# Fitting a minibinder to a YbjN domain

Let's begin with the surface to be covered. On this YbjN domain-containing protein from Fusobacteriales, a sheet of strands offers a hydrophobic face bordered by charged residues. Beside it, a helix presents phenylalanine, leucine and lysine side chains.

Here is the target: MVKIRKVEEKNLEEVLLENGYLVEKKEGIYFVKFKEFDAKAVMLEEGETLFVQVDLVGVDDLHNDVALYKKLLDLNTEILPVSIAIDSTDKGNQRLVINESLEIENLDENELLKVFDTIDMSFGKIFNLLKEYKK

And here is our starting binder, a helical protein of 72 residues: MSIAERYALGIRYAEAGEYQKALKIFVELVQEVPDNPDYPEMKEILRRLIFKVAREELGEAKNSPMNRHFDQ

Computed backbone of the complex, before any changes:
């Protein structure tokens, strides 16, 4: 089992719940429902790092144009601290995702919330771009 | 099976979309040989598989949030 390490001075679930995010934990994995969009993040603590990922869409559902990827890279400058990336775990089924990681040592509530708040506020920009390239 | 054979099997399962089977293999490999210098990407593979399995539990494989939003 991957060792999951909670922030000892703060409860991650409690911080998110207090700020309007619904949180469910199963087998050491956190599922976090966003406030504005019908989407969920997966959050995983591995060692001293907290990883957050949101699944967006399959690459095969998009017109795979160089211009799209240039625009995605440019968009990443507008959605800090998070970024859009390609998950290539399955080369035949690549997916666009949002990724972020946080160091757990001395993590404060605002750092955690900025990740989720930024993602929630960024879905509109991401939708608008991806819609232009949808097959 | 050797470490190399189990690693290759785990990769084949992942490429076939059998993420639960791949996950089981990589959990065992990482527990047996943490930070194996011959397989430096093993923990990253494990993390990606955990996200894949979690996505299946959410039921979002074909009906991603983006697709649901645009099809309404």
């Amino acid at each position: 089992m991957v060792k999951i390490r909670k922030v000892e001075e703060k409860n991650l679930e409690e911080v998110l719940l207090e700020n309007g995010y619904l949180v469910e934990k199963k087998e050491g994995i956190y599922f976090v429902k966003f406030k504005e969009f019908d989407a969920k993040a997966v959050m995983l603590e591995e060692g001293e790092t907290l990883f957050v990922q949101v699944d967006l869409v399959g690459v095969d559902d998009l017109h795979n144009d160089v211009a799209l990827y240039k625009k995605l890279l440019d968009l990443n400058t507008e959605i800090l601290p998070v970024s859009i990336a390609i998950d290539s775990t399955d080369k035949g089924n690549q997916r666009l995702v949002i990724n972020e990681s946080l160091e757990i040592e001395n993590l404060d509530e605002n750092e955690l919330l900025k990740v989720f708040d930024t993602i929630d506020m960024s879905f509109g920009k991401i939708f608008n771009l991806l819609k232009e390239y949808k097959k | 099976m050797s470490i190399a054979e189990r690693y290759a099997l785990g990769i084949r399962y992942a490429e076939a979309g059998e993420y639960q089977k791949a996950l089981k293999i990589f959990v065992e490999l990482v527990q047996e040989v943490p930070d194996n210098p011959d397989y430096p990407e093993m923990k990253e593979i494990l993390r990606r598989l955990i996200f894949k399995v979690a996505r299946e539990e959410l039921g979002e494989a074909k009906n991603s949030p983006m697709n649901r939003h645009f099809d309404q």

Every structure and outcome we discuss is computed, and none has been checked by experiment. Each mutant is built on the running best and compared with it. Residues belong to the binder unless I call them the target's.

## The sheet and its edges

We first change Leu46 to Met, Arg47 to Lys, Phe51 to Val and Ala54 to Val. Leu46 has no lasting partner, while Arg47 pairs with target Glu46. Phe51 lies against target Val42, Phe51 and Gln53, and Ala54 against target Phe31 and Val42. The combination is computed to be unfavorable. No reliable binding arrangement emerges, so we can only suspect that losing the aromatic ring contributes.

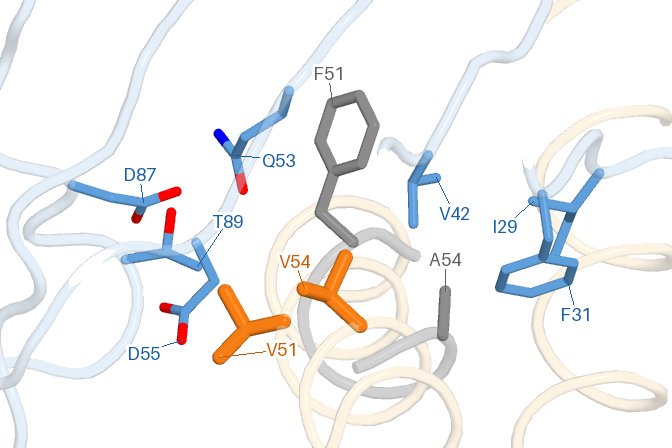
Phe51 to Val and Ala54 to Val near target Phe31, Val42 and Gln53, with old side chains gray, new ones orange and target residues blue. Throughout, dashed lines are the polar contacts of just the one model drawn; the text goes by what most predictions agree on, which may be fewer bonds.

Now take Arg68 to Leu. The arginine forms a salt bridge with target Asp38 and hydrogen-bonds to its backbone. This mutation is expected to hurt, and the binder's placement becomes uncertain, plausibly because leucine can supply neither interaction.

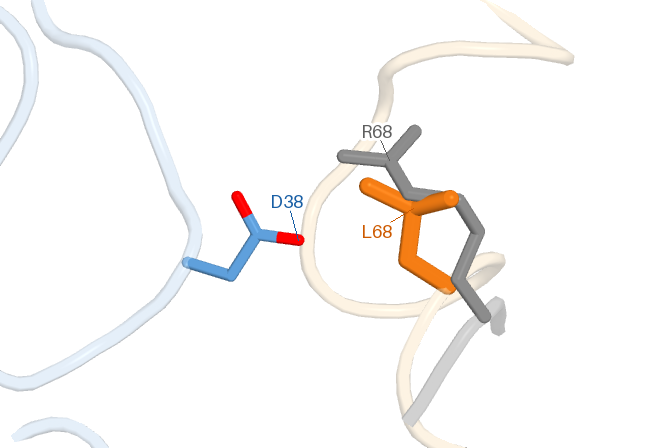
Arg68 to Leu beside target Asp38.

Next come Arg47 to His, Ile50 to Leu, Glu60 to Arg and Asn67 to Asp. Arg47 holds target Glu46, Ile50 covers target Ile29 and Leu44, Glu60 sits near target Asp55, and Asn67 grazes target Lys134. Together they are computed to be unfavorable. Without a dependable complex, the loss of arginine's salt bridge is only one possible cause.

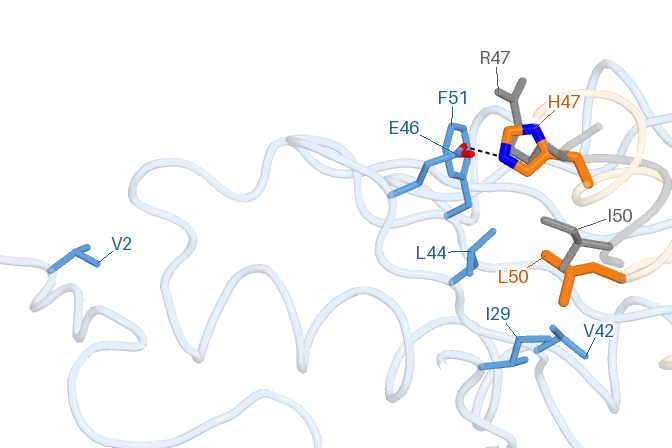
Arg47 to His and Ile50 to Leu near target Ile29, Leu44 and Glu46.

What about Leu46 to Val, where there is no persistent contact? The computed effect is neutral, and we keep leucine. Valine finds no partner either, which probably explains the indifference.

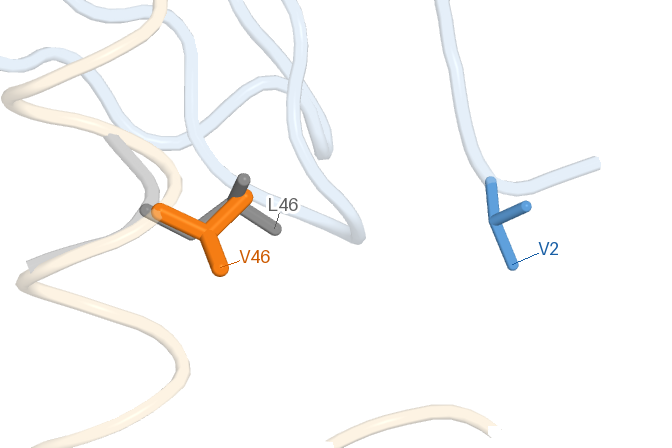
Leu46 to Val, shown with target Val2.

Nearby we change Lys43 to Ile, replacing a side chain that only brushes target Glu46. This is expected to help greatly, and becomes the running best. Isoleucine rests against that glutamate, while in the neighboring helix Gln20 reaches target Glu27 and Ile29, and Leu23 meets target Leu44. Tyr19 lets go of target Asp90, and Lys52 of target Asp87. Perhaps the compact hydrophobic residue lets both helices settle toward this edge.

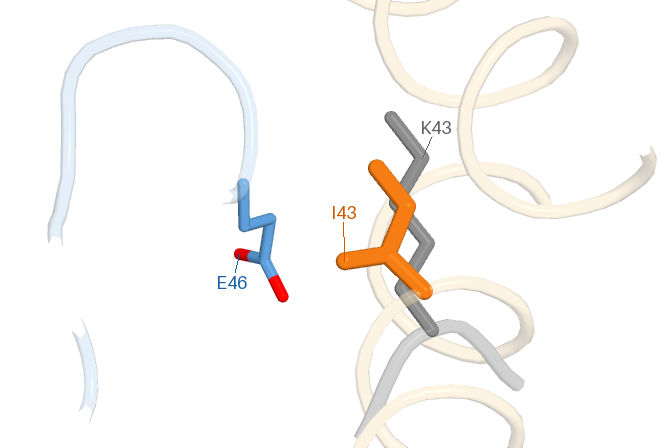
Lys43 to Ile beside target Glu46.

## Between the sheet and the target's helix

Consider Arg47 to Glu, Leu58 to Phe and Pro65 to Ile. Arg47 still pairs with target Glu46, Leu58 touches target Phe31 and Lys40, and Pro65 touches target Ala39 and Leu56. The mutant is computed to be strongly unfavorable, with no trustworthy placement. Repulsion between the glutamates could contribute, as could losing proline's rigidity.

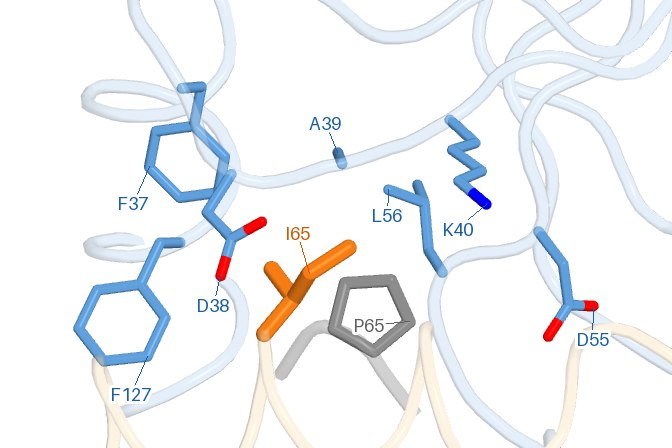
Pro65 to Ile near target Ala39 and Leu56.

Next we combine Met42 to Leu, Ile43 to Lys and Met66 to Ile. Met42 lacks a steady partner, Ile43 touches target Glu46, and Met66 nestles among target Val57, Leu62, Phe127, Leu130 and Lys134. These mutations are expected to hurt badly. The complex is too uncertain to interpret, but undoing the gain at position 43 is a likely contributor.

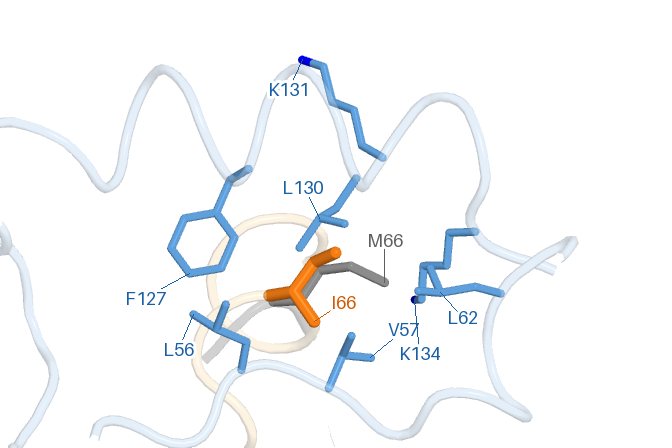
Met66 to Ile among target Val57, Phe127 and Leu130.

Now try Gln20 to His, Arg48 to His and His69 to Val. Gln20 contacts target Glu27 and Ile29, Arg48 target Thr89, and His69 target Phe37 and Phe127. Little change is expected, so the running best stands. His20 touches target Gly28, His48 retains target Thr89, and Val69 meets target Phe127 and Lys131, apparently an even trade.

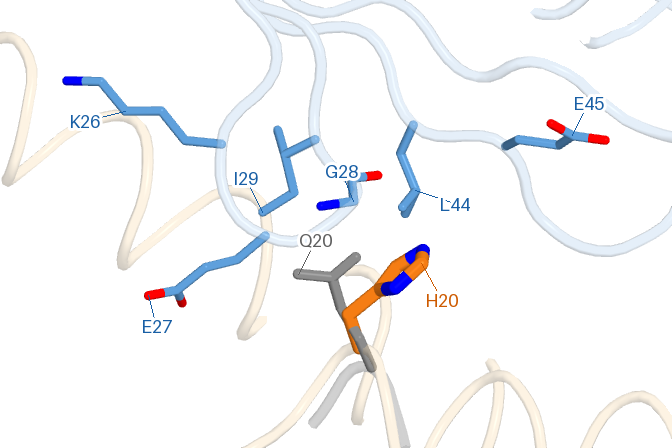
Gln20 to His near target Glu27, Gly28 and Ile29.

Met66 to Leu, alone, returns us to the pocket around target Val57 and Phe127. It is computed to be neutral and is set aside. Leucine keeps most of the packing, loses target Leu62 and gains a backbone hydrogen bond with target Leu56. Those changes may cancel.

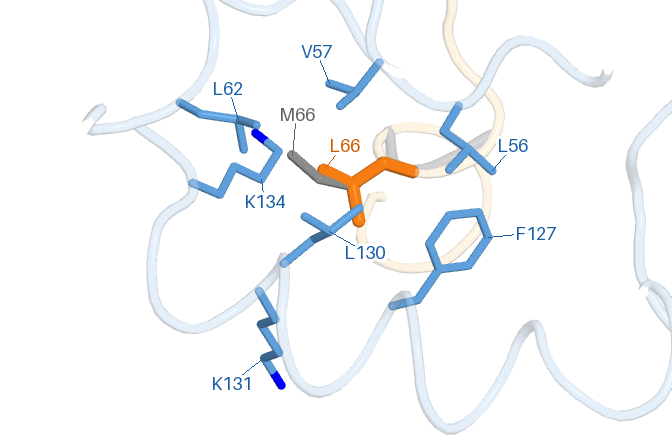
Met66 to Leu near target Leu56, Leu62 and Phe127.

## The loops and the charged rim

Here Met66 to Leu, in that same pocket, accompanies Glu56 to Tyr, Leu58 to Ser and Glu60 to Asp. Glu56 has no regular partner, Leu58 touches target Phe31 and Lys40, and Glu60 leans on target Asp55. The set is computed to be favorable, and we carry all four forward.

Tyr56 hydrogen-bonds to target Asp90 and Asn93. Asp60 gains a backbone hydrogen bond to target Arg95, though it sits near the like charge of target Asp55. Ser58 merely skims target Lys40, and Leu66 repeats its earlier contacts. Since Leu66 alone is neutral, the new polar links may explain the gain.

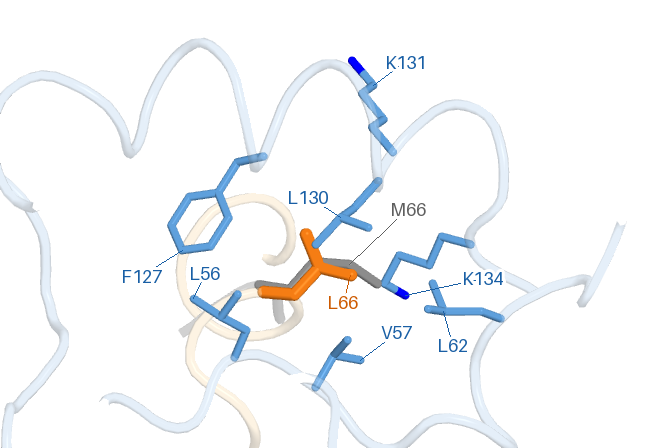
Met66 to Leu among target Leu56, Val57 and Leu130.

Then comes Ala61 to Gln, where alanine lightly touches target Asn93 and Arg95. It is expected to hurt. Glutamine hydrogen-bonds to target Asn93, but Tyr56 loses that partner and Arg55 loses its salt bridge to target Asp55. The new bond seems to disrupt an existing network.

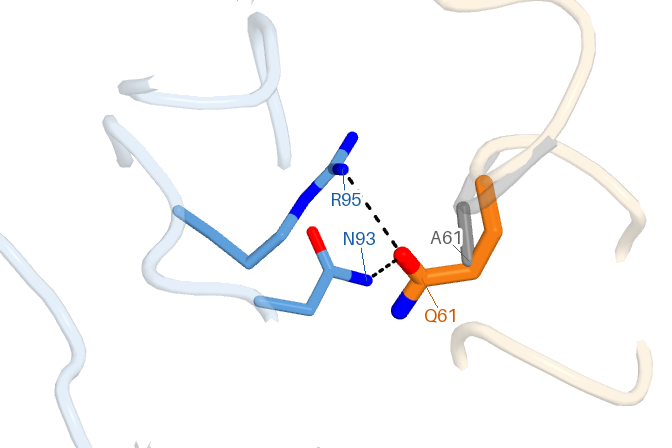
Ala61 to Gln beside target Asn93 and Arg95.

Now we make Arg47 to Lys, Lys52 to Glu and Arg68 to Asp. The original residues meet target Glu46, Asp90 and Asp38, respectively. The result is computed to be very unfavorable, leaving no convincing complex. Putting negative charges opposite the target's aspartates is a plausible cause.

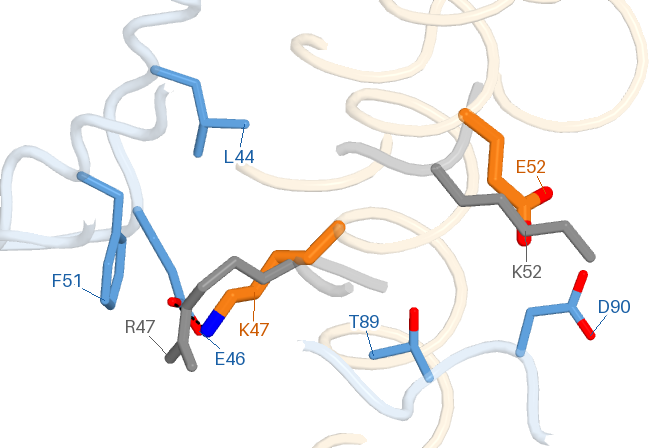
Arg47 to Lys and Lys52 to Glu near target Glu46 and Asp90.

## The flanks and the center

Take Gln20 to Arg, Val27 to His, Leu49 to Tyr and Phe70 to Pro. Gln20 touches target Ile29, Val27 target Glu46, and Phe70 target Phe127 and Lys131, while Leu49 grazes target Thr89. This mutant is expected to hurt considerably. Arg20 meets target Gly28, His27 hydrogen-bonds to target Glu46, and Tyr49 rests on target Thr89, but Pro70 scarcely reaches target Lys131. Proline may unsettle its helix, and lost packing around target Leu44 may add to the cost.

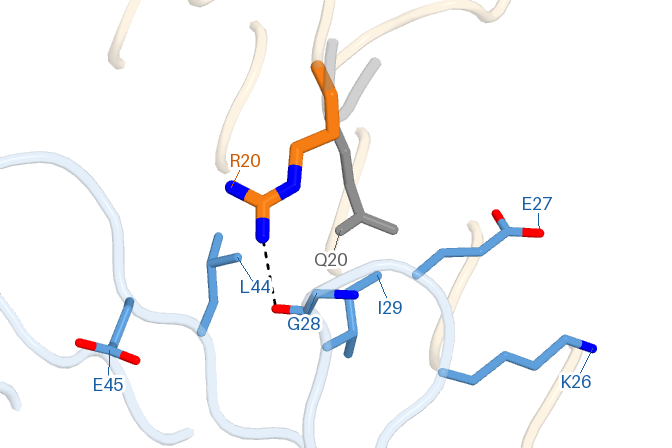
Gln20 to Arg near target Gly28 and Ile29.

Next are Leu49 to Asn, Phe51 to Met, Arg55 to Leu and Leu66 to Ser. Leu49 brushes target Thr89, Phe51 covers the sheet, Arg55 pairs with target Asp55 and Asp87, and Leu66 fills the pocket. The combination is computed to be highly unfavorable, and the binder shifts. Asn49 remains peripheral and Met51 still covers the sheet, but Leu55 trades salt bridges for packing and Ser66 leaves the pocket. Those two losses probably matter.

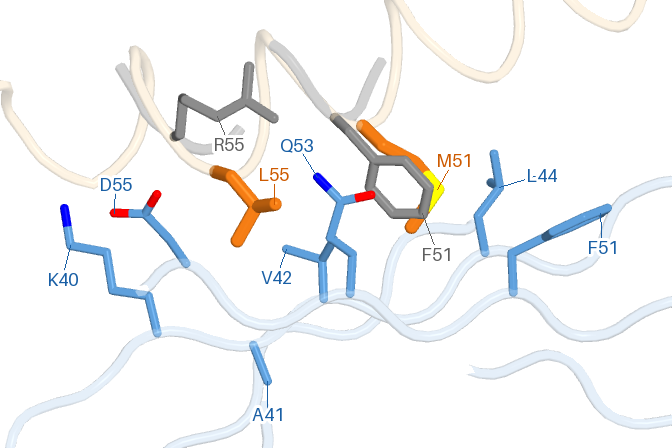
Phe51 to Met and Arg55 to Leu near target Val42, Gln53 and Asp55.

We turn to Glu57 to Val, His69 to Tyr and Phe70 to Ile. Glu57 hardly reaches target Lys26 and Phe31, His69 touches target Phe37 and Phe127, and Phe70 touches target Phe127 and Lys131. The trio is expected to help, and joins the running best. Val57 sits against target Lys26, Glu27 and Phe31. Tyr69 keeps its aromatic neighbors and hydrogen-bonds to target Asn128, while Ile70 lies along target Lys131 and Lys134. A closer fit on either flank could be responsible.

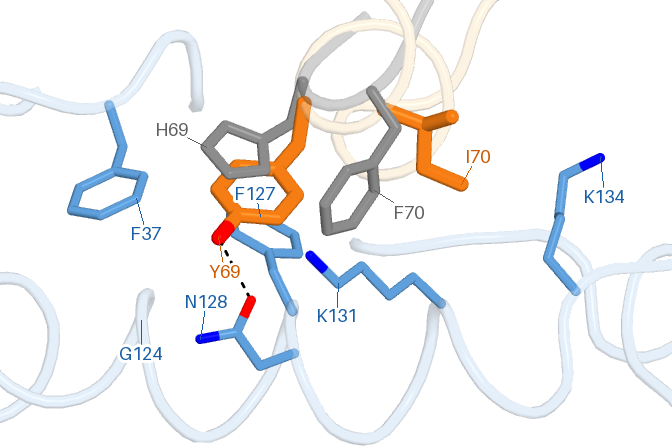
His69 to Tyr and Phe70 to Ile near target Phe127, Asn128 and Lys131.

What about Phe51 to His, over target Val42, Phe51 and Gln53? That is computed to be unfavorable. Histidine hydrogen-bonds to target Gln53 but loses target Phe51, suggesting that hydrophobic coverage is worth more here than a polar bond.

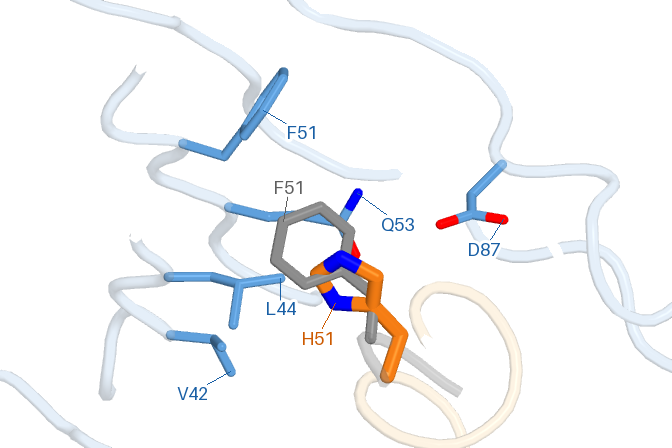
Phe51 to His near target Val42, Phe51 and Gln53.

## The whole interface

The best design overall carries Lys43 to Ile, Glu56 to Tyr, Glu57 to Val, Leu58 to Ser, Glu60 to Asp, Met66 to Leu, His69 to Tyr and Phe70 to Ile. It is computed to be far more favorable than the start.

Here is its sequence: MSIAERYALGIRYAEAGEYQKALKIFVELVQEVPDNPDYPEMIEILRRLIFKVARYVSGDAKNSPLNRYIDQ

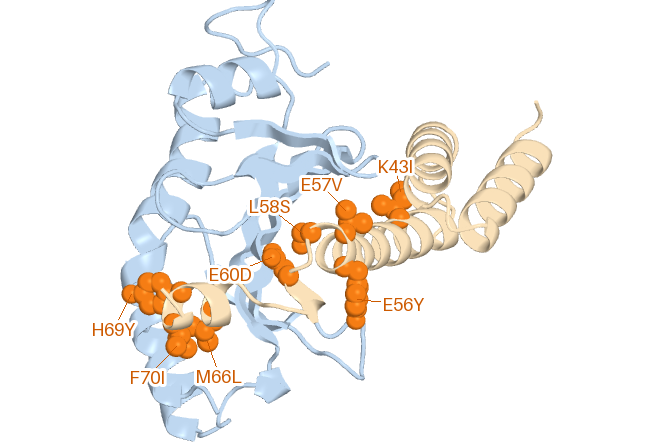
The whole complex, with the target pale blue, the binder pale orange and side chains that differ from the start as orange spheres.

So what does this target want? Over the sheet, the predictions favor a hydrophobic ring at binder position 51 and isoleucine at 43. Around the rim they favor arginines facing the target's acids: Arg68 at target Asp38 and, on less direct evidence, Arg47 at target Glu46 and Arg55 at target Asp55 and Asp87. Beside the target's helix they favor leucine or methionine at 66. Tyr69 and Ile70 also appear suitable there, though they are tested only together with Val57.

The predictions argue against reversing the binder's positive charges at the rim, putting polar residues in its hydrophobic anchor positions, and adding a hydrogen bond at the expense of contacts already in place.